# Refining a minibinder against RimP

The target is ribosome maturation factor RimP from Propionibacteriaceae: MQHTGLSELLASVLSGHQLELDDLDVTPAGRRRLIRVTVDGDGPAGRGPDLDQIAEATRSVSQALDESDLMGEQPYTLEVSSRGVSRPLATPAHYRRNVGRLLALTLTDGSQTMGRITASDDAAVSVEVAGMVEVYPYEQVKRAVVQVEMNRHLADGEGFDDIEDEPDTDDSEED

The starting design is a 77-residue minibinder: SIYDYVRRLADKFAKKVKEQFDENYEYYLDIIVPLEDGEEDVYTVDENGKLSITTRPKEEDDDDIYPMIRKVPKKKR

A model of the two together, with the target as the first chain:
């Protein structure tokens, strides 16, 4: 059985929640199917989907699956999650959602650079490299991967970026 | 810390279950935490707020911490 119609159904449902279908995987799991849905989107703070959006999307996807005949009578488990930051950025929206993060760029000429995303628009990303802002049209970017920074604090949504601190920051110690 | 993050998400999830989710299903919040040795920890919160932790091999090379909501049919309805 093909699952082409399932992708179209879920993408339609997710668009009503301002979310994109990033990936869909359907795997047999004994007598049931495991449906794994990865979503992406701007979220309330422009930093990706938050848990509220994931929860609302889960309910709407679940209802659409139950009302559809695409799964037939077979029981299923549904998993809904957001896109991880470690995947290469591919669209202007991906760059926009990661403003403030450290980015490793490989350009089409083979050169590589690393810098912090300061801004983006539909045509280009602005990256601070060695104290200077460089603008890279997306056509010049071969690969762009966000670098994980465990202690970064930025204006952001409800992703992992922890907004509730342990007592005090470390900037008060030995320096 | 990861525990503070898990607690905040668990509290938010519990509220959503009360307000929005269908009682004919069981819902879980999983928080995936990558480990250095090619494994990942899965912090699972059930509808009552009970936390459990399991460790499993990574399915792909993601180095991100992320939440997932899992809907499971209740037996025999």
């Amino acid at each position: 059985m093909q699952h082409t119609g399932l992708s179209e159904l879920l993408a339609s449902v997710l668009s009503g929640h301002q979310l994109e279908l990033d990936d869909l995987d359907v795997t047999p799991a004994g007598r049931r199917r495991l449906i794994r849905v990865t979503v992406d989107g701007d979220g309330p703070a422009g930093r990706g989907p938050d848990l509220d959006q994931i929860a609302e999307a889960t309910r709407s996807v679940s209802q659409a699956l139950d009302e559809s005949d695409l799964m037939g009578e077979q029981p299923y488990t549904l998993e809904v999650s957001s896109r991880g930051v470690s995947r290469p950025l591919a669209t202007p929206a991906h760059y926009r959602r990661n403003v403030g993060r450290l980015l490793a760029l490989t350009l089409t000429d083979g050169s590589q650079t690393m810098g912090r995303i300061t801004a983006s628009d539909d045509a280009a990303v602005s990256v601070e490299v060695a104290g200077m802002v460089e603008v890279y049209p997306y056509e010049q970017v071969k690969r762009a991967v966000v670098q994980v920074e465990m202690n970064r604090h930025l204006a952001d949504g409800e992703g992992f970026d922890d907004i509730e601190d342990e007592p005090d920051t470390d900037d008060s110690e030995e320096d | 810390s990861i525990y503070d993050y898990v607690r905040r998400l668990a509290d938010k999830f519990a509220k959503k279950v009360k307000e929005q989710f269908d009682e004919n299903y069981e819902y879980y919040l999983d928080i995936i935490v990558p480990l250095e040795d090619g494994e990942e920890d899965v912090y699972t919160v059930d509808e009552n707020g009970k936390l459990s932790i399991t460790t499993r091999p990574k399915e792909e090379d993601d180095d991100d911490i992320y939440p997932m909501i899992r809907k499971v049919p209740k037996k025999k309805r």

The site spans a RimP helix (L51 to D66), a strand (Y76 to S81), the following loop and part of the C-terminal region. The binder's third strand pairs with the target strand, while its first helix meets the target helix. All structures and outcomes here are computed, not measured. Each variant is compared with the parent sequence, the best design so far.

## 1. D61E/M68F

Binder D61 grazes target S86, and binder M68 lies against target E79 and S81. With D61E/M68F, the binder is expected to bind far less tightly. The variant cannot be placed reliably on RimP. A rigid ring may fit poorly over the target strand, although D61E could also contribute.

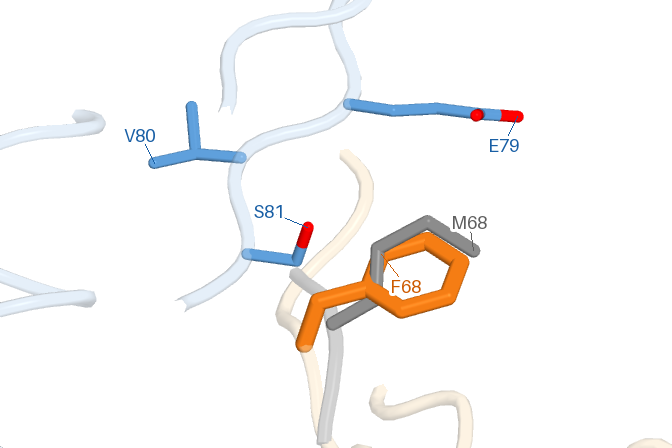
M68F near target E79, V80 and S81, overlaid on the earlier pose, with the old side chain gray, the new one orange and target residues blue. The close-ups each come from a single predicted structure, whose polar contacts are dashed; only those that persist from model to model count as bonds in the text.

## 2. I2V/M68H

Binder I2 has no lasting contact, while M68 again covers target E79 and S81. If the binder takes on I2V/M68H, its engagement with the target will likely be severely impaired. Again, no dependable pose emerges. A ring at 68 is the common suspect, though neither variant isolates it.

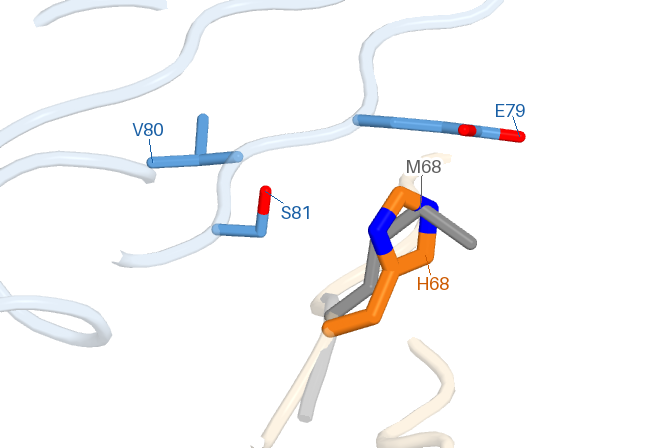
M68H beside target E79, V80 and S81.

## 3. Q20L/D22S/M68I

Binder Q20 rests against target R59 and forms a backbone hydrogen bond with it. Binder D22 makes no regular contact, and M68 lies over the target strand. Once Q20L/D22S/M68I is made, the predicted interaction is strengthened, and this becomes the parent sequence.

L20 still meets target R59, without the hydrogen bond, and I68 still covers target E79 and S81. Binder K71 and P73 gain contacts with target Y76 and P75, respectively. Isoleucine's branched side chain favors strands and may steady the pairing, but the three replacements share the credit.

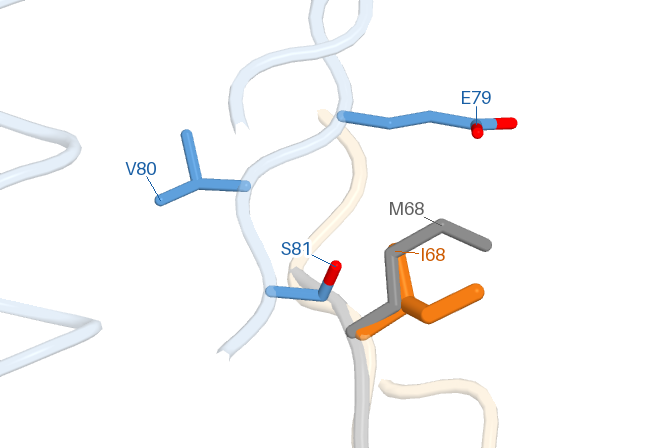
M68I beside target E79, V80 and S81.

## 4. I53K/D64G

Binder I53 makes no stable contact, and binder D64 leans on target V85. If I53K/D64G is made, the binder is predicted to bind about equally well, so the parent stays. In a shifted pose, K53 brushes target S172 and D175, and G64 brushes target V148. The V85 contact seems dispensable here.

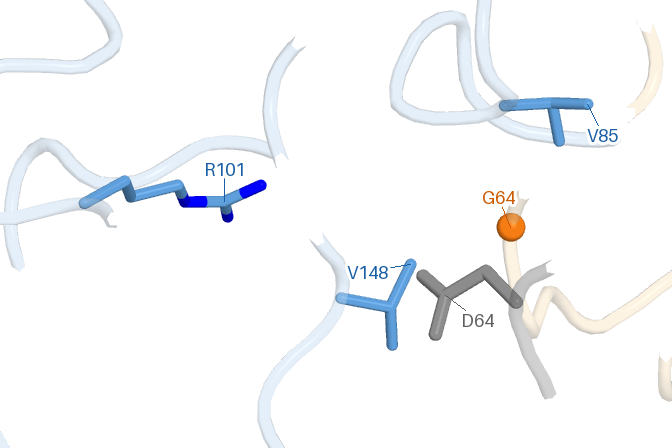
D64G with target V85, R101 and V148.

## 5. P67L/K75P

Binder P67, in the third strand, touches target L51, while binder K75 has no regular partner. The modelled interaction between the target and the P67L/K75P variant benefits, and both replacements are carried forward.

The pose shifts, and L67 contacts target L51 and I54 and forms a backbone hydrogen bond with target S82. Proline lacks the amide hydrogen that leucine can donate, so the replacement plausibly extends the strand pairing while burying hydrophobic surface. P75 stays out of contact, though an indirect contribution is possible.

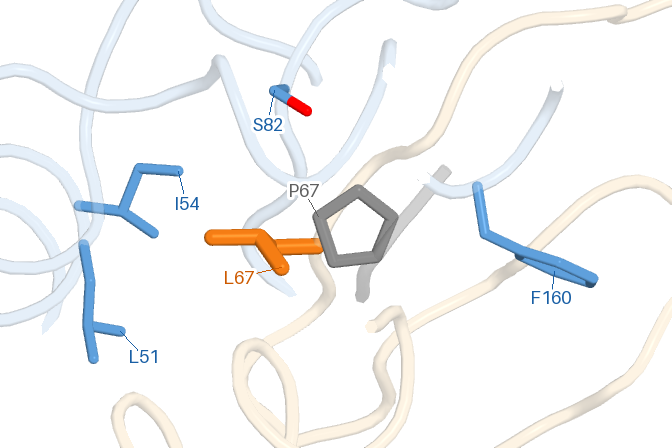
P67L with target L51, I54, S82 and F160.

## 6. I2R

Binder I2, at the start of the first helix, does not engage RimP. For the binder carrying I2R, predicted association is on par with the parent sequence, which is kept. The pose moves, but R2 finds no partner either, suggesting a tolerant position.

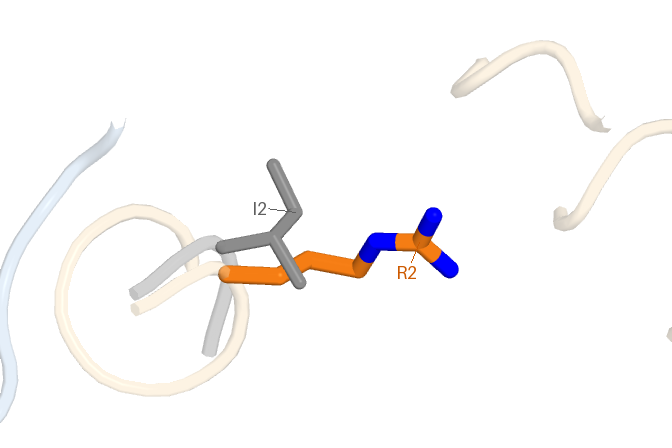
I2R, with the earlier binder overlaid on the new pose and no target residue close enough to draw.

## 7. D4E/F13D

Binder D4 sits near the like charge of target E164, and binder F13 grazes target L51. With D4E/F13D, the binder is expected to bind much less tightly.

E4 has no lasting contact, D13 presses against target L51, and binder K12, K16 and F21 lose packing against the target helix. A carboxylate suits this hydrophobic spot poorly, and losing phenylalanine may also loosen the binder's core.

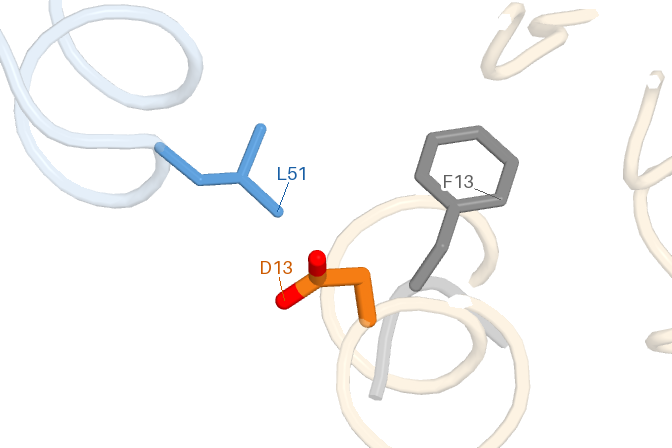
F13D beside target L51, with the earlier binder overlaid on the new pose.

## 8. I53K/D64G

This pair returns in a parent containing P67L/K75P. Binder I53 still has no partner, while D64 touches target V85 and now forms a salt bridge with target R101. If the binder takes on I53K/D64G here, its engagement will likely be enhanced, and the variant becomes the parent.

K53 makes no regular contact, and G64 only skims target S86. In the shifted pose, binder Y66 reaches target R83 and binder P73 reaches target T77. Glycine may let the loop settle beside the remodelled strand. The contrast with variant 4 suggests that a replacement's value depends on its background.

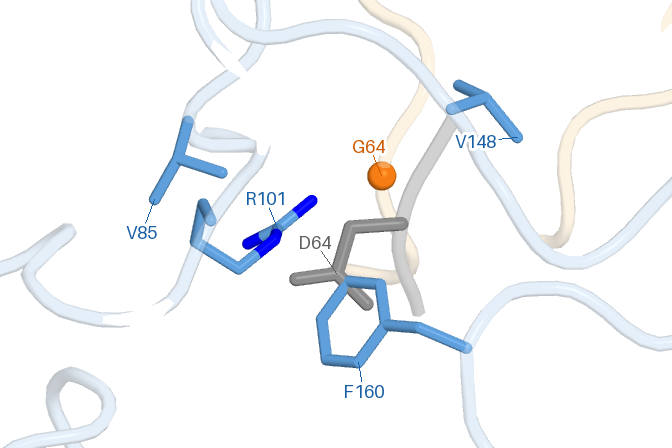
D64G with target V85, R101, V148 and F160.

## 9. K16R/L29W

Binder K16 forms salt bridges with target D52 and E56 and touches target A55. Binder L29 contacts target L51. Once K16R/L29W is made, the predicted interaction is badly undermined.

R16 keeps the bridge to target D52 but loses E56 and A55, and W29 leaves L51. Binder K12 also loses its bridge to D52. Tryptophan may be too bulky here, or arginine may fit the acidic patch less well than lysine.

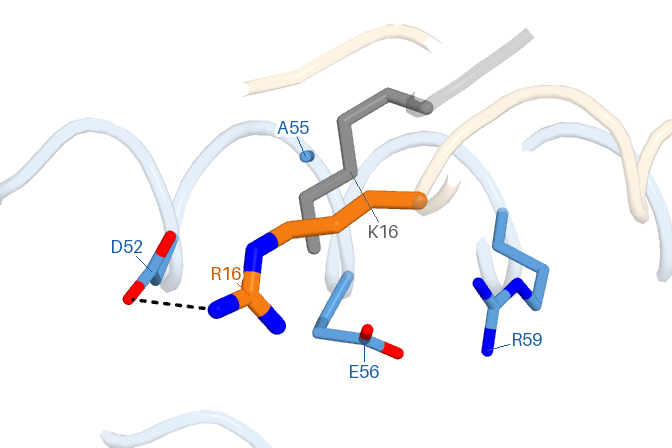
K16R with target D52, A55, E56 and R59.

## 10. P34N/E60A

Binder P34 has no stable contact, and binder E60 forms a salt bridge with target R87. If P34N/E60A is made, the binder is predicted to bind worse. Neither new residue engages RimP, and binder Y66 loses target R83. The missing bridge may matter, but so may the loss of proline's rigidity.

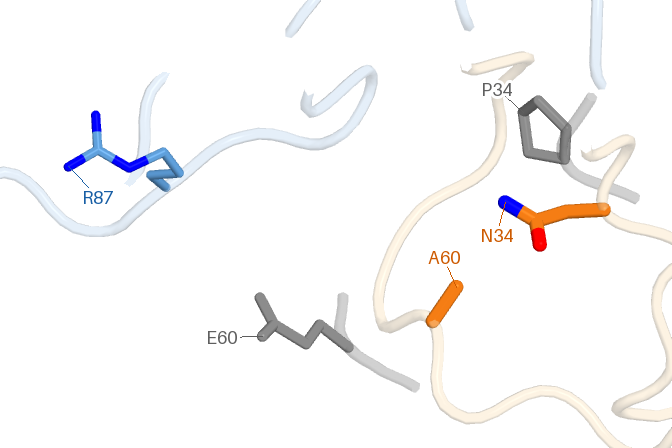
E60A and P34N, with target R87.

## 11. L9S/L20K

Binder L9 rests on target L51, and binder L20 on target R59. The modelled interaction between the target and the L9S/L20K variant suffers greatly.

S9 hardly reaches target L51, while K20 stays against R59 and gains a salt bridge with target E56. The new bridge apparently cannot offset the lost hydrophobic cover, or a positive charge beside arginine.

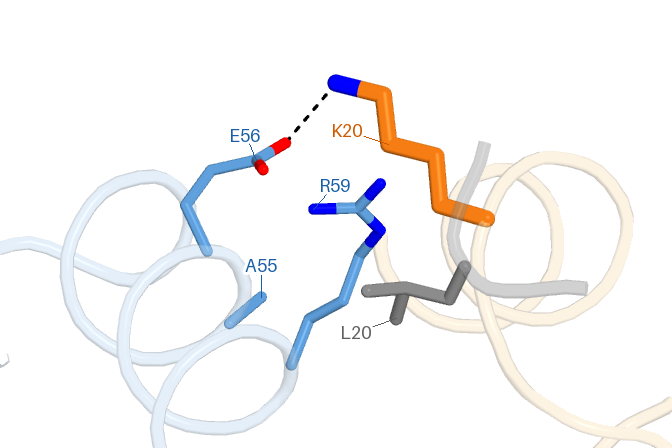
L20K with target A55, E56 and R59.

## 12. L20E/L67F

Binder L20 lies along target R59, while binder L67 touches target L51 and hydrogen-bonds to target S82. For the binder carrying L20E/L67F, predicted association is disfavored relative to the parent sequence.

E20 forms a salt bridge with R59, and F67 retains both partners. Binder K12 loses target L51, and binder E60 loses target R87. The contacts offer no clear explanation, though a larger ring or a burial cost for glutamate could contribute.

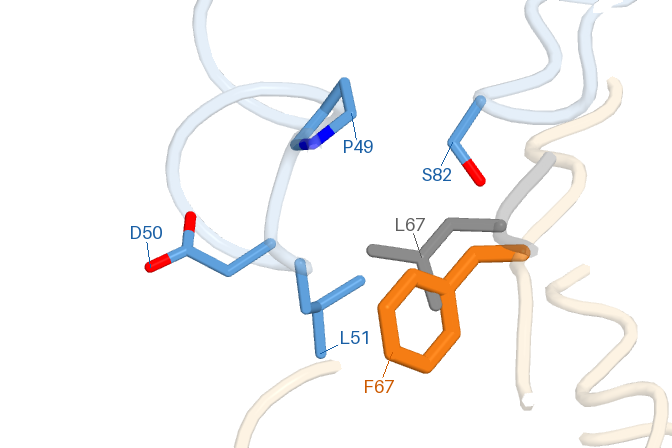
L67F with target P49, D50, L51 and S82.

## 13. I2Q/I69F

Binder I2 is out of contact. Binder I69 nestles against target I54, A55 and T58 and pairs its backbone with target V80. With I2Q/I69F, the binder is expected to bind less tightly.

Q2 reaches target F160, and F69 keeps the same partners, but the pose shifts. Since position 2 tolerated arginine, crowding by the ring at 69 is the likelier cause.

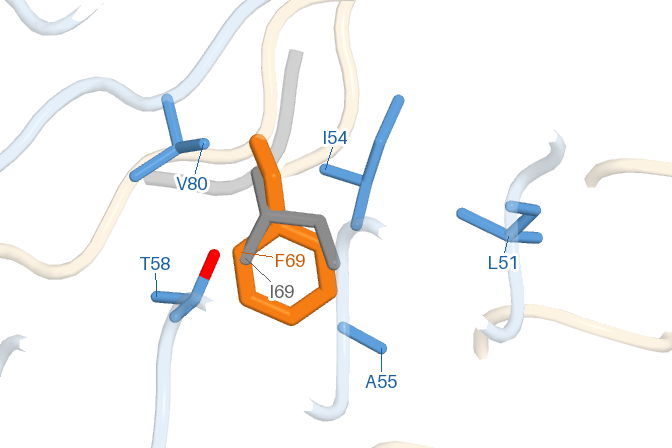
I69F with target L51, I54, A55, T58 and V80.

## 14. R56P

Binder R56 lies in a loop with no regular target contact. If the binder takes on R56P, its engagement will likely be enhanced, making this the new parent.

P56 has no partner either, but the pose shifts so that binder Y5 meets target F160 and binder P34 meets target V85 and V148. Proline may act indirectly by restricting the loop. Binder E60 loses its bridge to target R87, so that bridge appears nonessential.

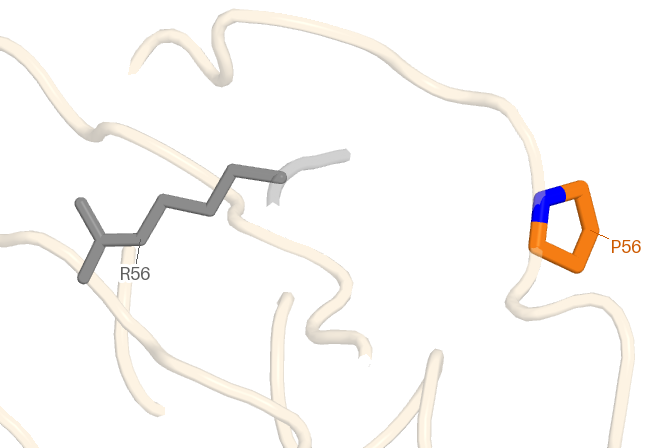
R56P, with the earlier binder overlaid on the new pose and no target residue close enough to draw.

## 15. R8K/R70K

Binder R8 grazes target E164, and binder R70 lies against target E79. Once R8K/R70K is made, the predicted interaction is sharply undermined.

K8 brushes target D165, and K70 keeps E79. The pose shifts, separating binder D61 from target E149 and binder Y66 from target R83. These changes do not readily explain so large a loss, but preserving charge is evidently not enough.

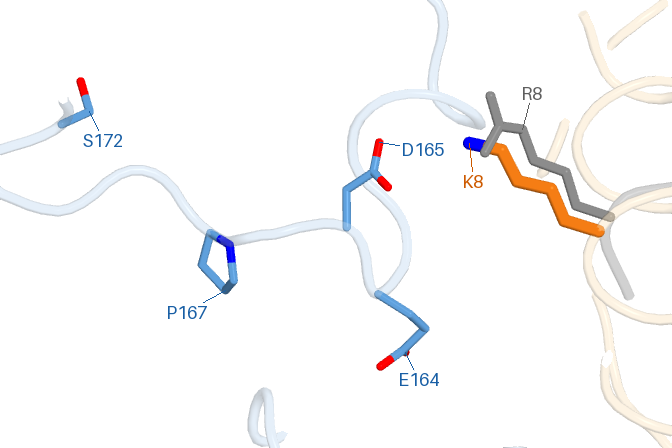
R8K with target E164, D165, P167 and S172.

## 16. E19Y

Binder E19 sits near the like charge of target E56 and forms a backbone hydrogen bond with target R59. If E19Y is made, the binder is predicted to bind about equally well, and the parent is retained. Y19 only skims R59, so any relief from repulsion may be offset by the lost bond.

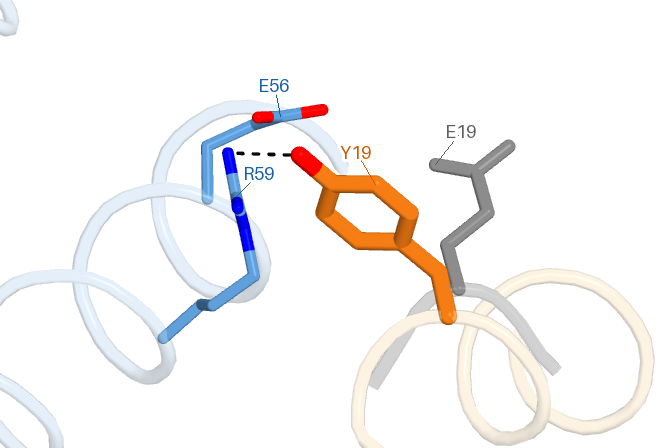
E19Y with target E56 and R59.

## What RimP wants from a binder

The best design is variant 14, carrying Q20L/D22S/I53K/R56P/D64G/P67L/M68I/K75P. It is predicted to bind far better than the start, with a confidently modelled interface.

Its sequence is: SIYDYVRRLADKFAKKVKELFSENYEYYLDIIVPLEDGEEDVYTVDENGKLSKTTPPKEEDDDGIYLIIRKVPKPKR

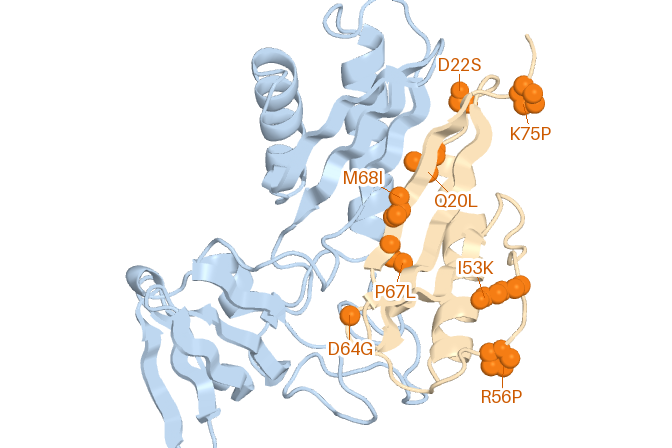
The final complex, with RimP pale blue, the binder pale orange and side chains that differ from the start as orange spheres.

The predictions favor a binder strand whose positions 67, 69 and 71 pair with the backbone of target S82, V80 and L78. They favor aliphatic side chains at 67 to 69, with arginine at 70 over target E79 and lysine at 71 reaching target S62 and D66.

Around target L51, the favored binder keeps hydrophobic L9, F13 and L29. Its K12 and K16 complement target D52 and E56, and its L20 lies along target R59. In the binder's loop, proline at 56 is favored, as is glycine at 64 when combined with I53K and P67L/K75P.

The predictions argue against rings at binder positions 67 to 69, polar or oversized replacements around target L51, charges at binder position 20, and swapping lysine and arginine at the interface. These warnings all come from paired replacements, so the blame at any single position remains an inference.